Mutations in a minibinder against a Streptomyces serine/threonine protein kinase

The starting design was a 90-residue minibinder that laid one strand and one helix against a Streptomyces serine/threonine protein kinase, represented here by what may be a single domain. All structures and outcomes below were computed rather than measured, and real binding may differ.

Target sequence: MTFGAAGDDRTLAITYSKRVGPDPVAVWRDEVEPNLEQSGDYRRIGEIRATTYQGREAADMEWTADVDGTRVHTFGRGFLLGEGRSFSLRWTTPDADWEDKANQEALRAFLKTFRPGSG

Starting design: MEEIERVVFSDKLKDGVPVVEVGVMKFGDGTYRLIIKRKSPDMATAELTISSNPPSDKENKDFIKIFTKILQKASELLEKVLEEAEEEKQ

In silico complex, binder last:
Amino acid sequence: MTFGAAGDDRTLAITYSKRVGPDPVAVWRDEVEPNLEQSGDYRRIGEIRATTYQGREAADMEWTADVDGTRVHTFGRGFLLGEGRSFSLRWTTPDADWEDKANQEALRAFLKTFRPGSG
Amino acid sequence: MEEIERVVFSDKLKDGVPVVEVGVMKFGDGTYRLIIKRKSPDMATAELTISSNPPSDKENKDFIKIFTKILQKASELLEKVLEEAEEEKQ
Repeated sequence: MTFGAAGDDRTLAITYSKRVGPDPVAVWRDEVEPNLEQSGDYRRIGEIRATTYQGREAADMEWTADVDGTRVHTFGRGFLLGEGRSFSLRWTTPDADWEDKANQEALRAFLKTFRPGSG
Repeated sequence: MEEIERVVFSDKLKDGVPVVEVGVMKFGDGTYRLIIKRKSPDMATAELTISSNPPSDKENKDFIKIFTKILQKASELLEKVLEEAEEEKQ
């Protein structure tokens, strides 16, 4: 088993931004997705979905792509803090492992416990 | 998961903006790496990379506890990094 191949990695990314528009769906569609489309064989899964997260306007996007020779699967949630501020959260695993119980439990726990930096 | 490598904190500057590797930890058959980068005056990202095989149920509970602590710290650091950059701009 070759340890360290990109296909074995799981990645959690948190991005804080101070300058986003008021529509979290548009942020995914207009600012993020064009960059993702430059990845190998990018494919969005379903629609970008408006939702509510901790009482805040949010939107979810899910996609797969080829990264460093491995197909990966990502779920992302962006949510607004007001006054142009936002956090986004992305959980990425190899596509073949996306439905593993441990990976799904981690995603759910992460989404349940994350709080903006004010604590 | 006997071999725990020391958490390595490094502070690197890129174009005057800190890029901080918070730590690397070996746990079971995997490693964890957290890197915080300021992408622009208005955006910063924390990336946690987990290089391991899928964990057992017991190991996964431990990983989730670690993830939770790291996430809280990362969110605090991301806001602070951008606030400090704003002060530098005047």

The binder's third strand and adjoining loop, from Asp42 to Ile50, paired backbone to backbone with the target from Lys18 to Arg10. Alongside, the binder's helix set Leu71, Leu78 and Leu82 against a hydrophobic patch that included target Leu12, Ile14, Tyr16 and Phe110. Each mutant of the binder was made from the baseline, meaning the best design so far, and compared with it.

The Ile50 to Val mutant showed essentially unchanged predicted binding. Valine kept the backbone hydrogen bond and packing with target Arg10 but no longer reached target Trp91. Binder Phe63 now met that tryptophan, perhaps compensating. The mutation was not kept.

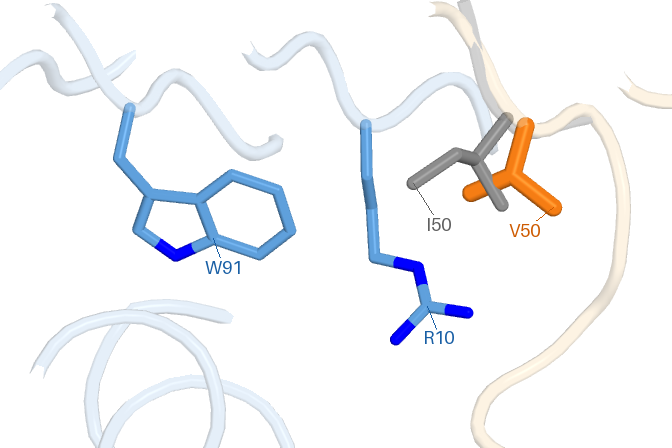
Ile50 to Val, with the old side chain gray, the new one orange, and target Arg10 and Trp91 blue. Throughout, dashed lines are the polar contacts of just the one model drawn; the discussion ignores those that don't recur across predictions.

Combining Ile50 to Tyr, Pro55 to Asn, Leu78 to His and Leu82 to Tyr yielded a binder predicted to grip far less firmly. Tyr50 lost target Trp91, and the other three positions lost steady contact altogether. Uncovering target Ile14 and Tyr16 may have been costly, though no mutation could be blamed alone.

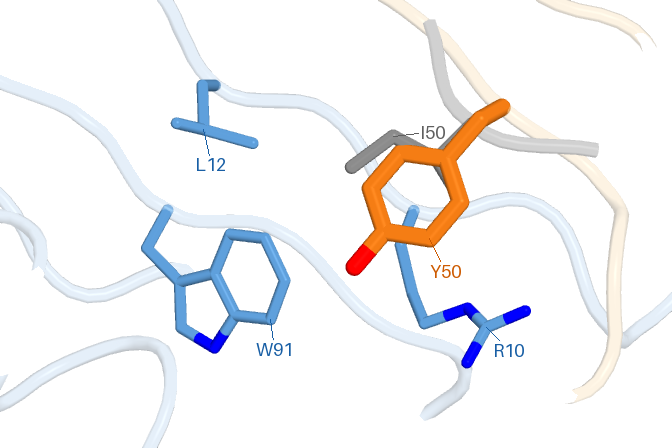
Ile50 to Tyr beside target Arg10, Leu12 and Trp91.

Asp29 to Arg, Asp42 to Gly, Leu71 to Lys and Leu78 to Ile together brought a loss of predicted affinity. Gly42 gave up a salt bridge to target Arg19, and Ile78 lost target Ile14. Lys71 traded target Leu12, Ile14 and Phe110 for Phe114, plausibly because a charge suits that greasy patch poorly. Position 29 stayed out of contact.

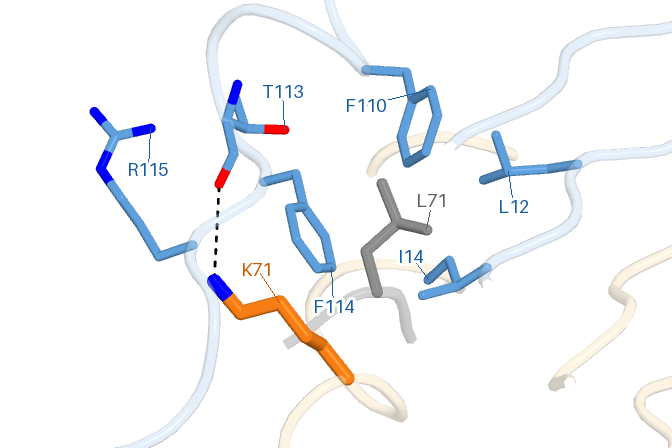
Leu71 to Lys among target Leu12, Ile14, Phe110 and Phe114.

Relative to the baseline, Ala44 to Asn, Ala46 to Trp, Pro55 to Tyr and Ser75 to Phe made a far poorer predicted binder. It could not be placed reliably on the target, so its contacts were unknown. The alanines had paired with target Tyr16 and Ile14, and larger side chains may have obstructed that pairing.

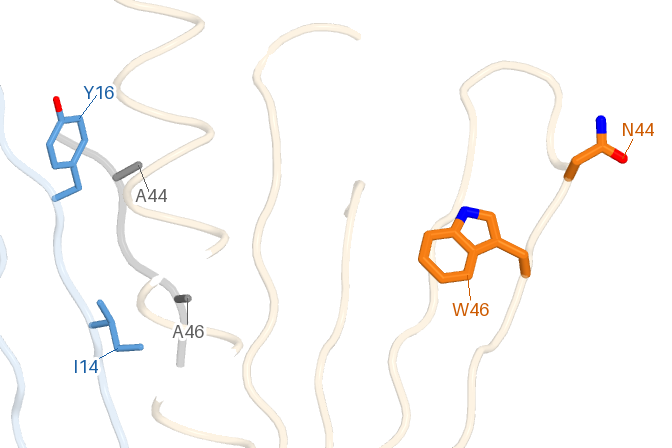
Ala44 to Asn and Ala46 to Trp, overlaid on the baseline's pose, with target Ile14 and Tyr16.

On this prediction, Leu78 to Gln would weaken binding. Glutamine still lay against target Ile14 and Tyr16 and added a hydrogen bond to the Ile14 backbone, while binder Ser75 lost target Phe87. The extra bond apparently did not repay putting a polar amide on a hydrophobic surface.

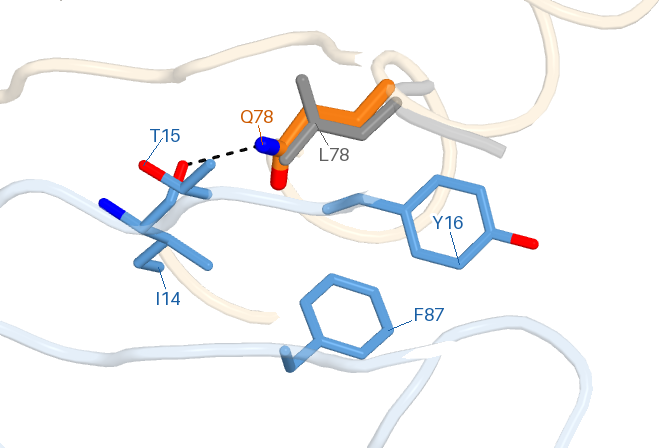
Leu78 to Gln with target Ile14, Thr15, Tyr16 and Phe87.

The mutant carrying Ala44 to Glu, Glu47 to Arg, Phe63 to Tyr and Glu79 to Asp showed much poorer predicted binding. No dependable arrangement of the complex emerged. Possible causes included the larger, charged residue opposite target Tyr16 and the shortening of Glu79, which had rested on target Tyr16, Phe87 and Gly117.

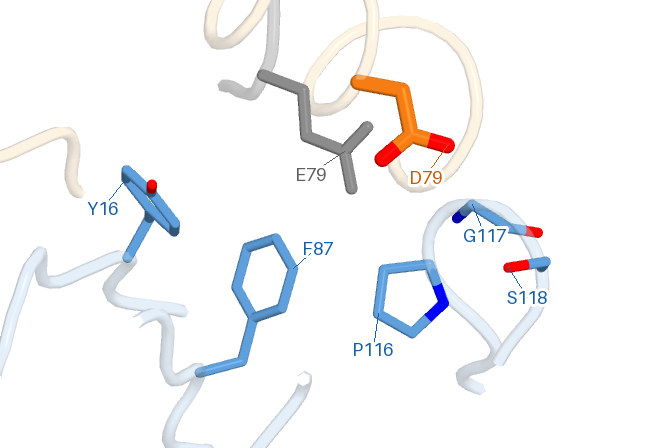
Glu79 to Asp with target Tyr16, Phe87 and Gly117.

Asp29 to Lys, Asp42 to Glu, Leu71 to Gln and Ser75 to Arg yielded a binder expected to grip about as firmly as the baseline. Glu42 preserved the salt bridge to target Arg19, and Lys29 made no steady contact. Gln71 exchanged leucine's packing for contact with target Phe114 and hydrogen bonds to Thr113 and the Phe110 backbone, while Arg75 extended to target Pro116 and Gly117. The new contacts brought no net benefit, and the starting design remained the baseline.

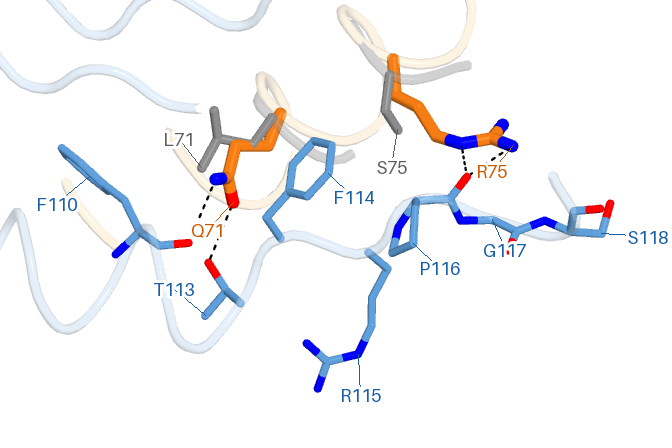
Ser75 to Arg and Leu71 to Gln near target Phe110, Thr113, Phe114, Pro116 and Gly117.

Ser51 to Lys left predicted affinity about level. Serine's hydrogen bond to target Asp9 disappeared, and lysine only grazed the aspartate despite its opposite charge. That bond seemed dispensable, and the baseline stayed as it was.

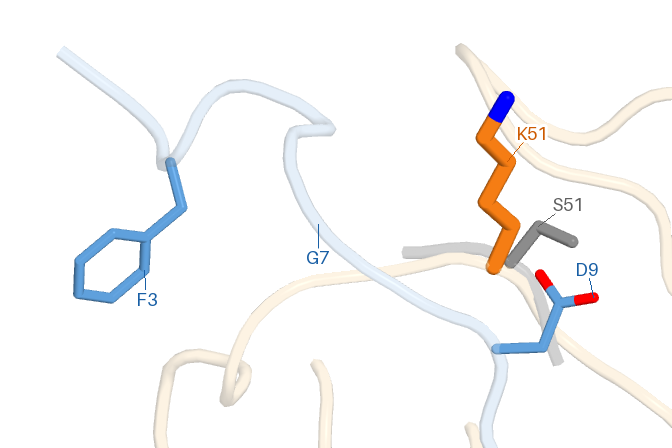
Ser51 to Lys near target Phe3, Gly7 and Asp9.

Relative to the baseline, Asp42 to Glu, Glu47 to Val, Phe67 to Met and Leu71 to Gln made a better predicted binder. Phe67 had hardly reached the target, whereas flexible Met67 settled against target Leu12 and Phe110. Gln71 again hydrogen bonded to target Thr113 and the Phe110 backbone. Val47 made only glancing contacts, Glu42 touched target Arg19 without a salt bridge, and binder Asp57 gained one with target Lys101.

Glu42 and Gln71 had already appeared in a neutral mutant, so one reading is that Met67 complemented glutamine by covering the surface Leu71 had vacated. No mutant isolated that effect. All four mutations were carried into the new baseline.

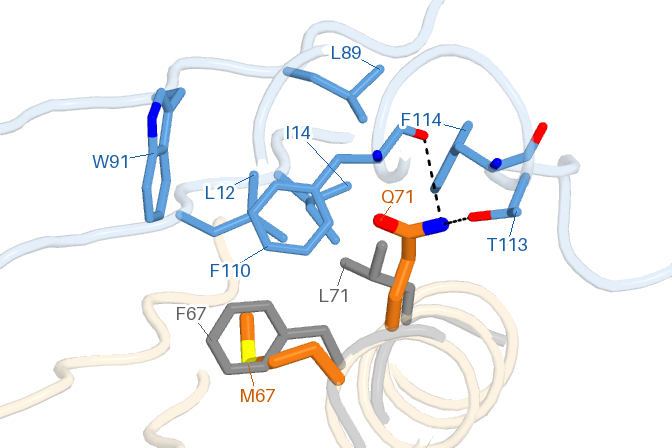
Leu71 to Gln and Phe67 to Met among target Leu12, Trp91, Phe110, Thr113 and Phe114.

As modelled, Ala46 to Val, Ile50 to Leu, Pro54 to Glu and Ser75 to Met would make binding weaker. Both strand positions kept their backbone bonds, but Leu50 no longer packed against target Arg10 or Trp91, and Glu54 found no steady partner. Met75 touched more of the target while forfeiting serine's hydrogen bonds to the backbone of target Arg115 and Gly117. These effects could not be separated.

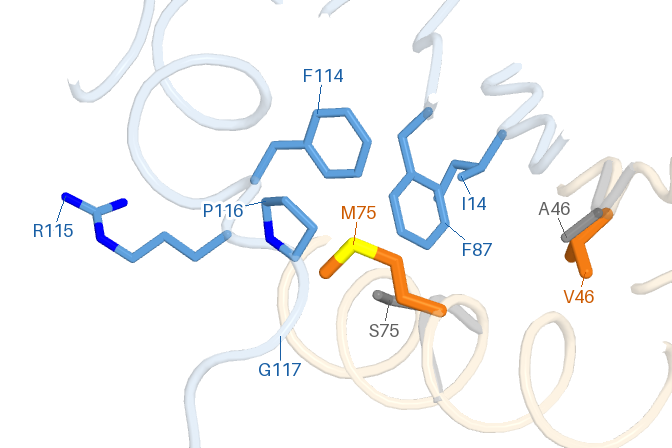
Ser75 to Met and Ala46 to Val with target Ile14, Phe87, Phe114, Arg115 and Gly117.

The Ala44 to Arg mutant showed far poorer predicted binding. The backbone bond to target Tyr16 survived, although distant links to target Lys101 and Glu105 were lost. The local contacts did not explain so large a drop, but a long, charged side chain may fit badly where the strands meet.

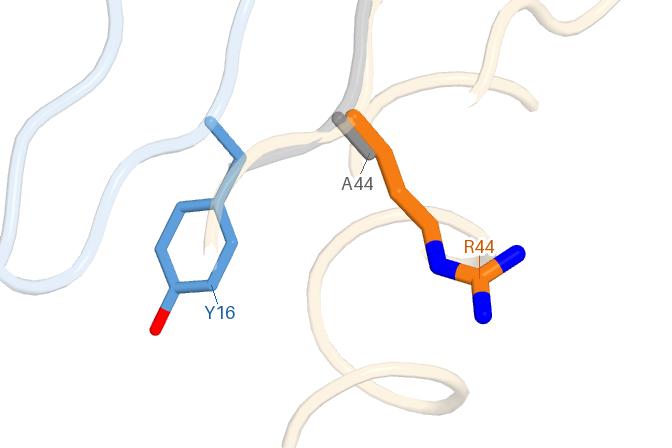
Ala44 to Arg beside target Tyr16.

Leu48 to Ile yielded a binder predicted to hold the target more firmly. In the baseline, Leu48 made only a backbone bond with target Leu12. Isoleucine kept it and added packing against the same residue. Its beta-branched shape favors strands, which may also have helped. This mutant became the baseline.

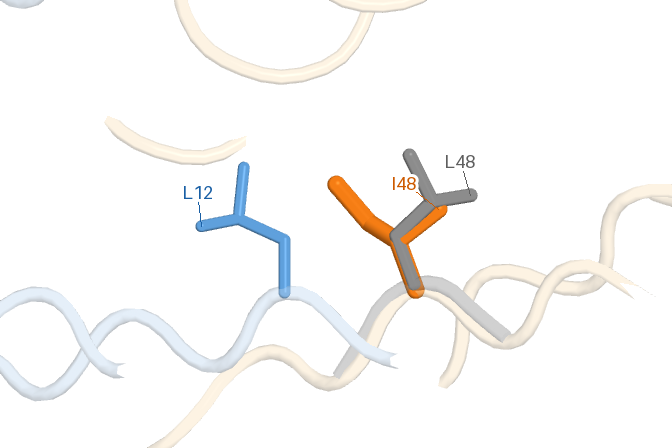
Leu48 to Ile beside target Leu12.

With Ala44 to Val, predicted affinity was roughly on a par with the baseline. The backbone bond to target Tyr16 held, and binder Thr45 and Gln71 gained packing on target Thr15 and Ile14, respectively. A compact, nonpolar residue seemed acceptable here, but alanine was retained.

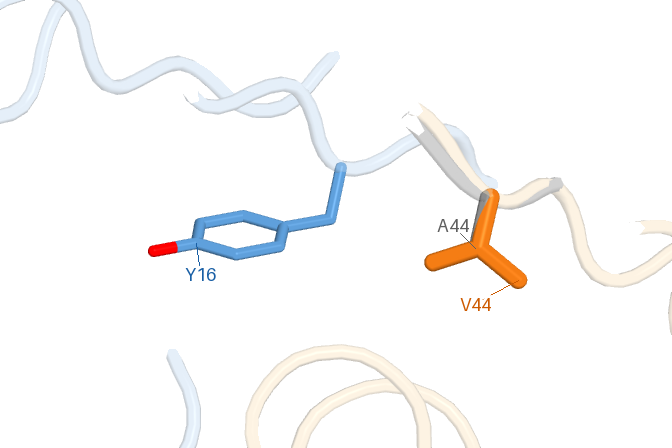
Ala44 to Val beside target Tyr16.

Compared with the baseline, Ser75 to Ala made an approximately equivalent predicted binder. Without a hydroxyl, alanine lost the hydrogen bonds to target Arg115 and Gly117, but it touched target Phe87 as well as Phe114. The trade appeared even, and serine stayed.

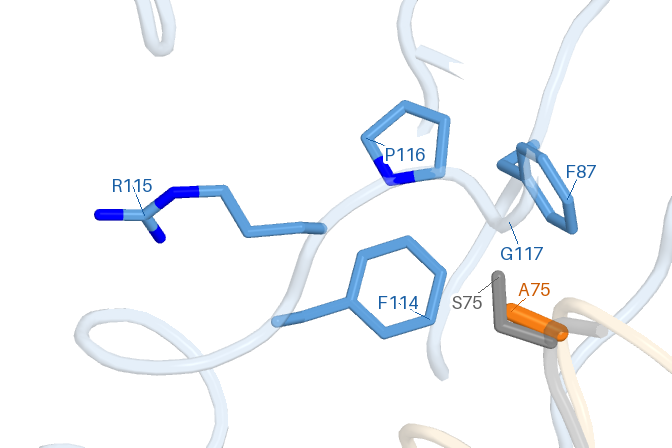
Ser75 to Ala with target Phe87, Phe114, Arg115 and Gly117.

By prediction, Glu42 to Thr, Ala44 to Tyr, Asn60 to Asp and Gln72 to His would make binding much weaker. Thr42 added a hydrogen bond to target Ser17, and position 72 remained marginal. Asp60 lost asparagine's bonds to target Ala102 and Glu105, as might be expected when a hydrogen bond donor becomes a negative charge near a glutamate. Tyr44 kept its backbone pairing, but its bulk was also suspect, given the result with arginine.

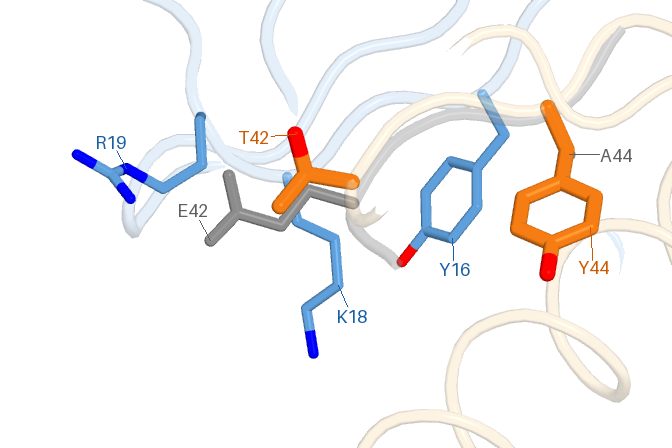
Glu42 to Thr and Ala44 to Tyr with target Tyr16, Lys18 and Arg19.

The Lys26 to Ser mutant showed about the same predicted binding and was not kept. The position lay on the binder's first strand, where neither side chain steadily met the target.

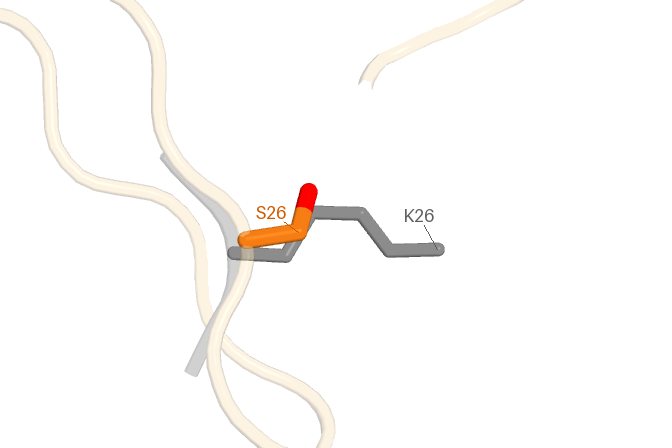
Lys26 to Ser, with no target residue near enough to draw.

Ala46 to Glu, Asp57 to Pro, Gln71 to Met and Glu76 to Ile yielded a binder with a far looser predicted grip. Glu46 lost the backbone bond to target Ile14, and contacts further along with target Leu12, Arg10 and Asp9 also went, suggesting a disturbed strand pairing. Pro57 removed the salt bridge to target Lys101, and Ile76 only brushed target Gly117. Met71 packed broadly on the hydrophobic patch but gave up the hydrogen bond to target Thr113.

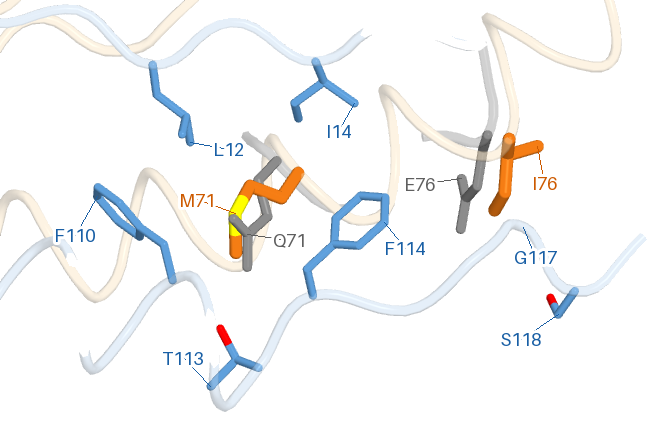
Gln71 to Met and Glu76 to Ile among target Leu12, Ile14, Phe110, Thr113, Phe114 and Gly117.

Gly30 to Phe left predicted affinity about even. On the binder's second strand, where glycine had made no steady contact, the ring just skimmed target Arg10. Contacts elsewhere with target Lys101 and Ala102 slipped without evident cost. The mutation was not adopted.

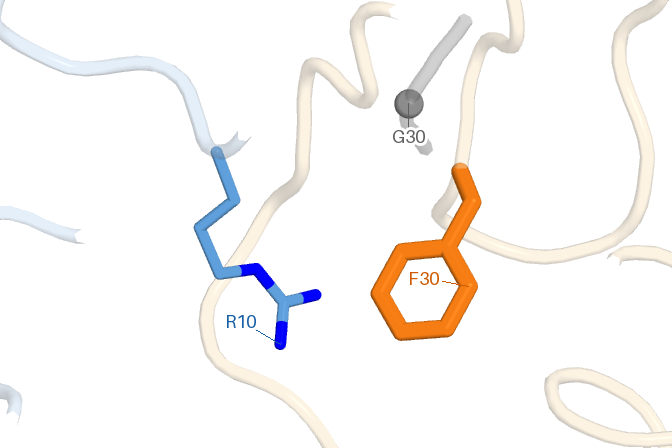
Gly30 to Phe near target Arg10.

The best design overall carried Asp42 to Glu, Glu47 to Val, Leu48 to Ile, Phe67 to Met and Leu71 to Gln. It was predicted to bind better than the starting design, with a confidently modelled interface.

Final design: MEEIERVVFSDKLKDGVPVVEVGVMKFGDGTYRLIIKRKSPEMATAVITISSNPPSDKENKDFIKIMTKIQQKASELLEKVLEEAEEEKQ

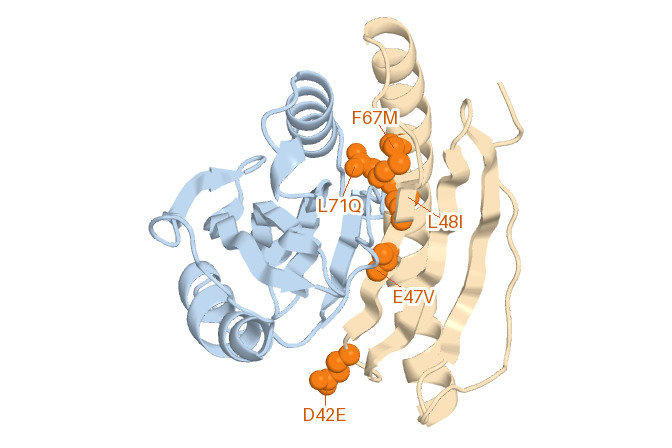
The final complex, with the target pale blue, the binder pale orange and the side chains that differ from the start as orange spheres.

The predictions favored a binder whose residues 42 to 50 paired continuously with the target from Lys18 to Arg10. Binder position 48 did better with isoleucine than leucine against target Leu12, and position 50 accepted isoleucine or valine. Position 44 suited a small nonpolar residue, alanine or valine. Arginine there was strongly disfavored, as were combinations containing asparagine, glutamate or tyrosine. Alanine was also the safest choice at 46, although its replacements were only tried alongside other mutations.

On the binder's helix, the predictions favored leucine at 78 over target Ile14 and Tyr16. As part of one combination, they also favored Met67 on target Leu12 and Phe110, with Gln71 hydrogen bonding to target Thr113. Asn60 looked worth keeping as a donor to target Glu105, while position 75 took serine or alanine equally well. The changes to avoid were bulk or charge at 44 and 46, and a polar residue at 78, even one that added a hydrogen bond.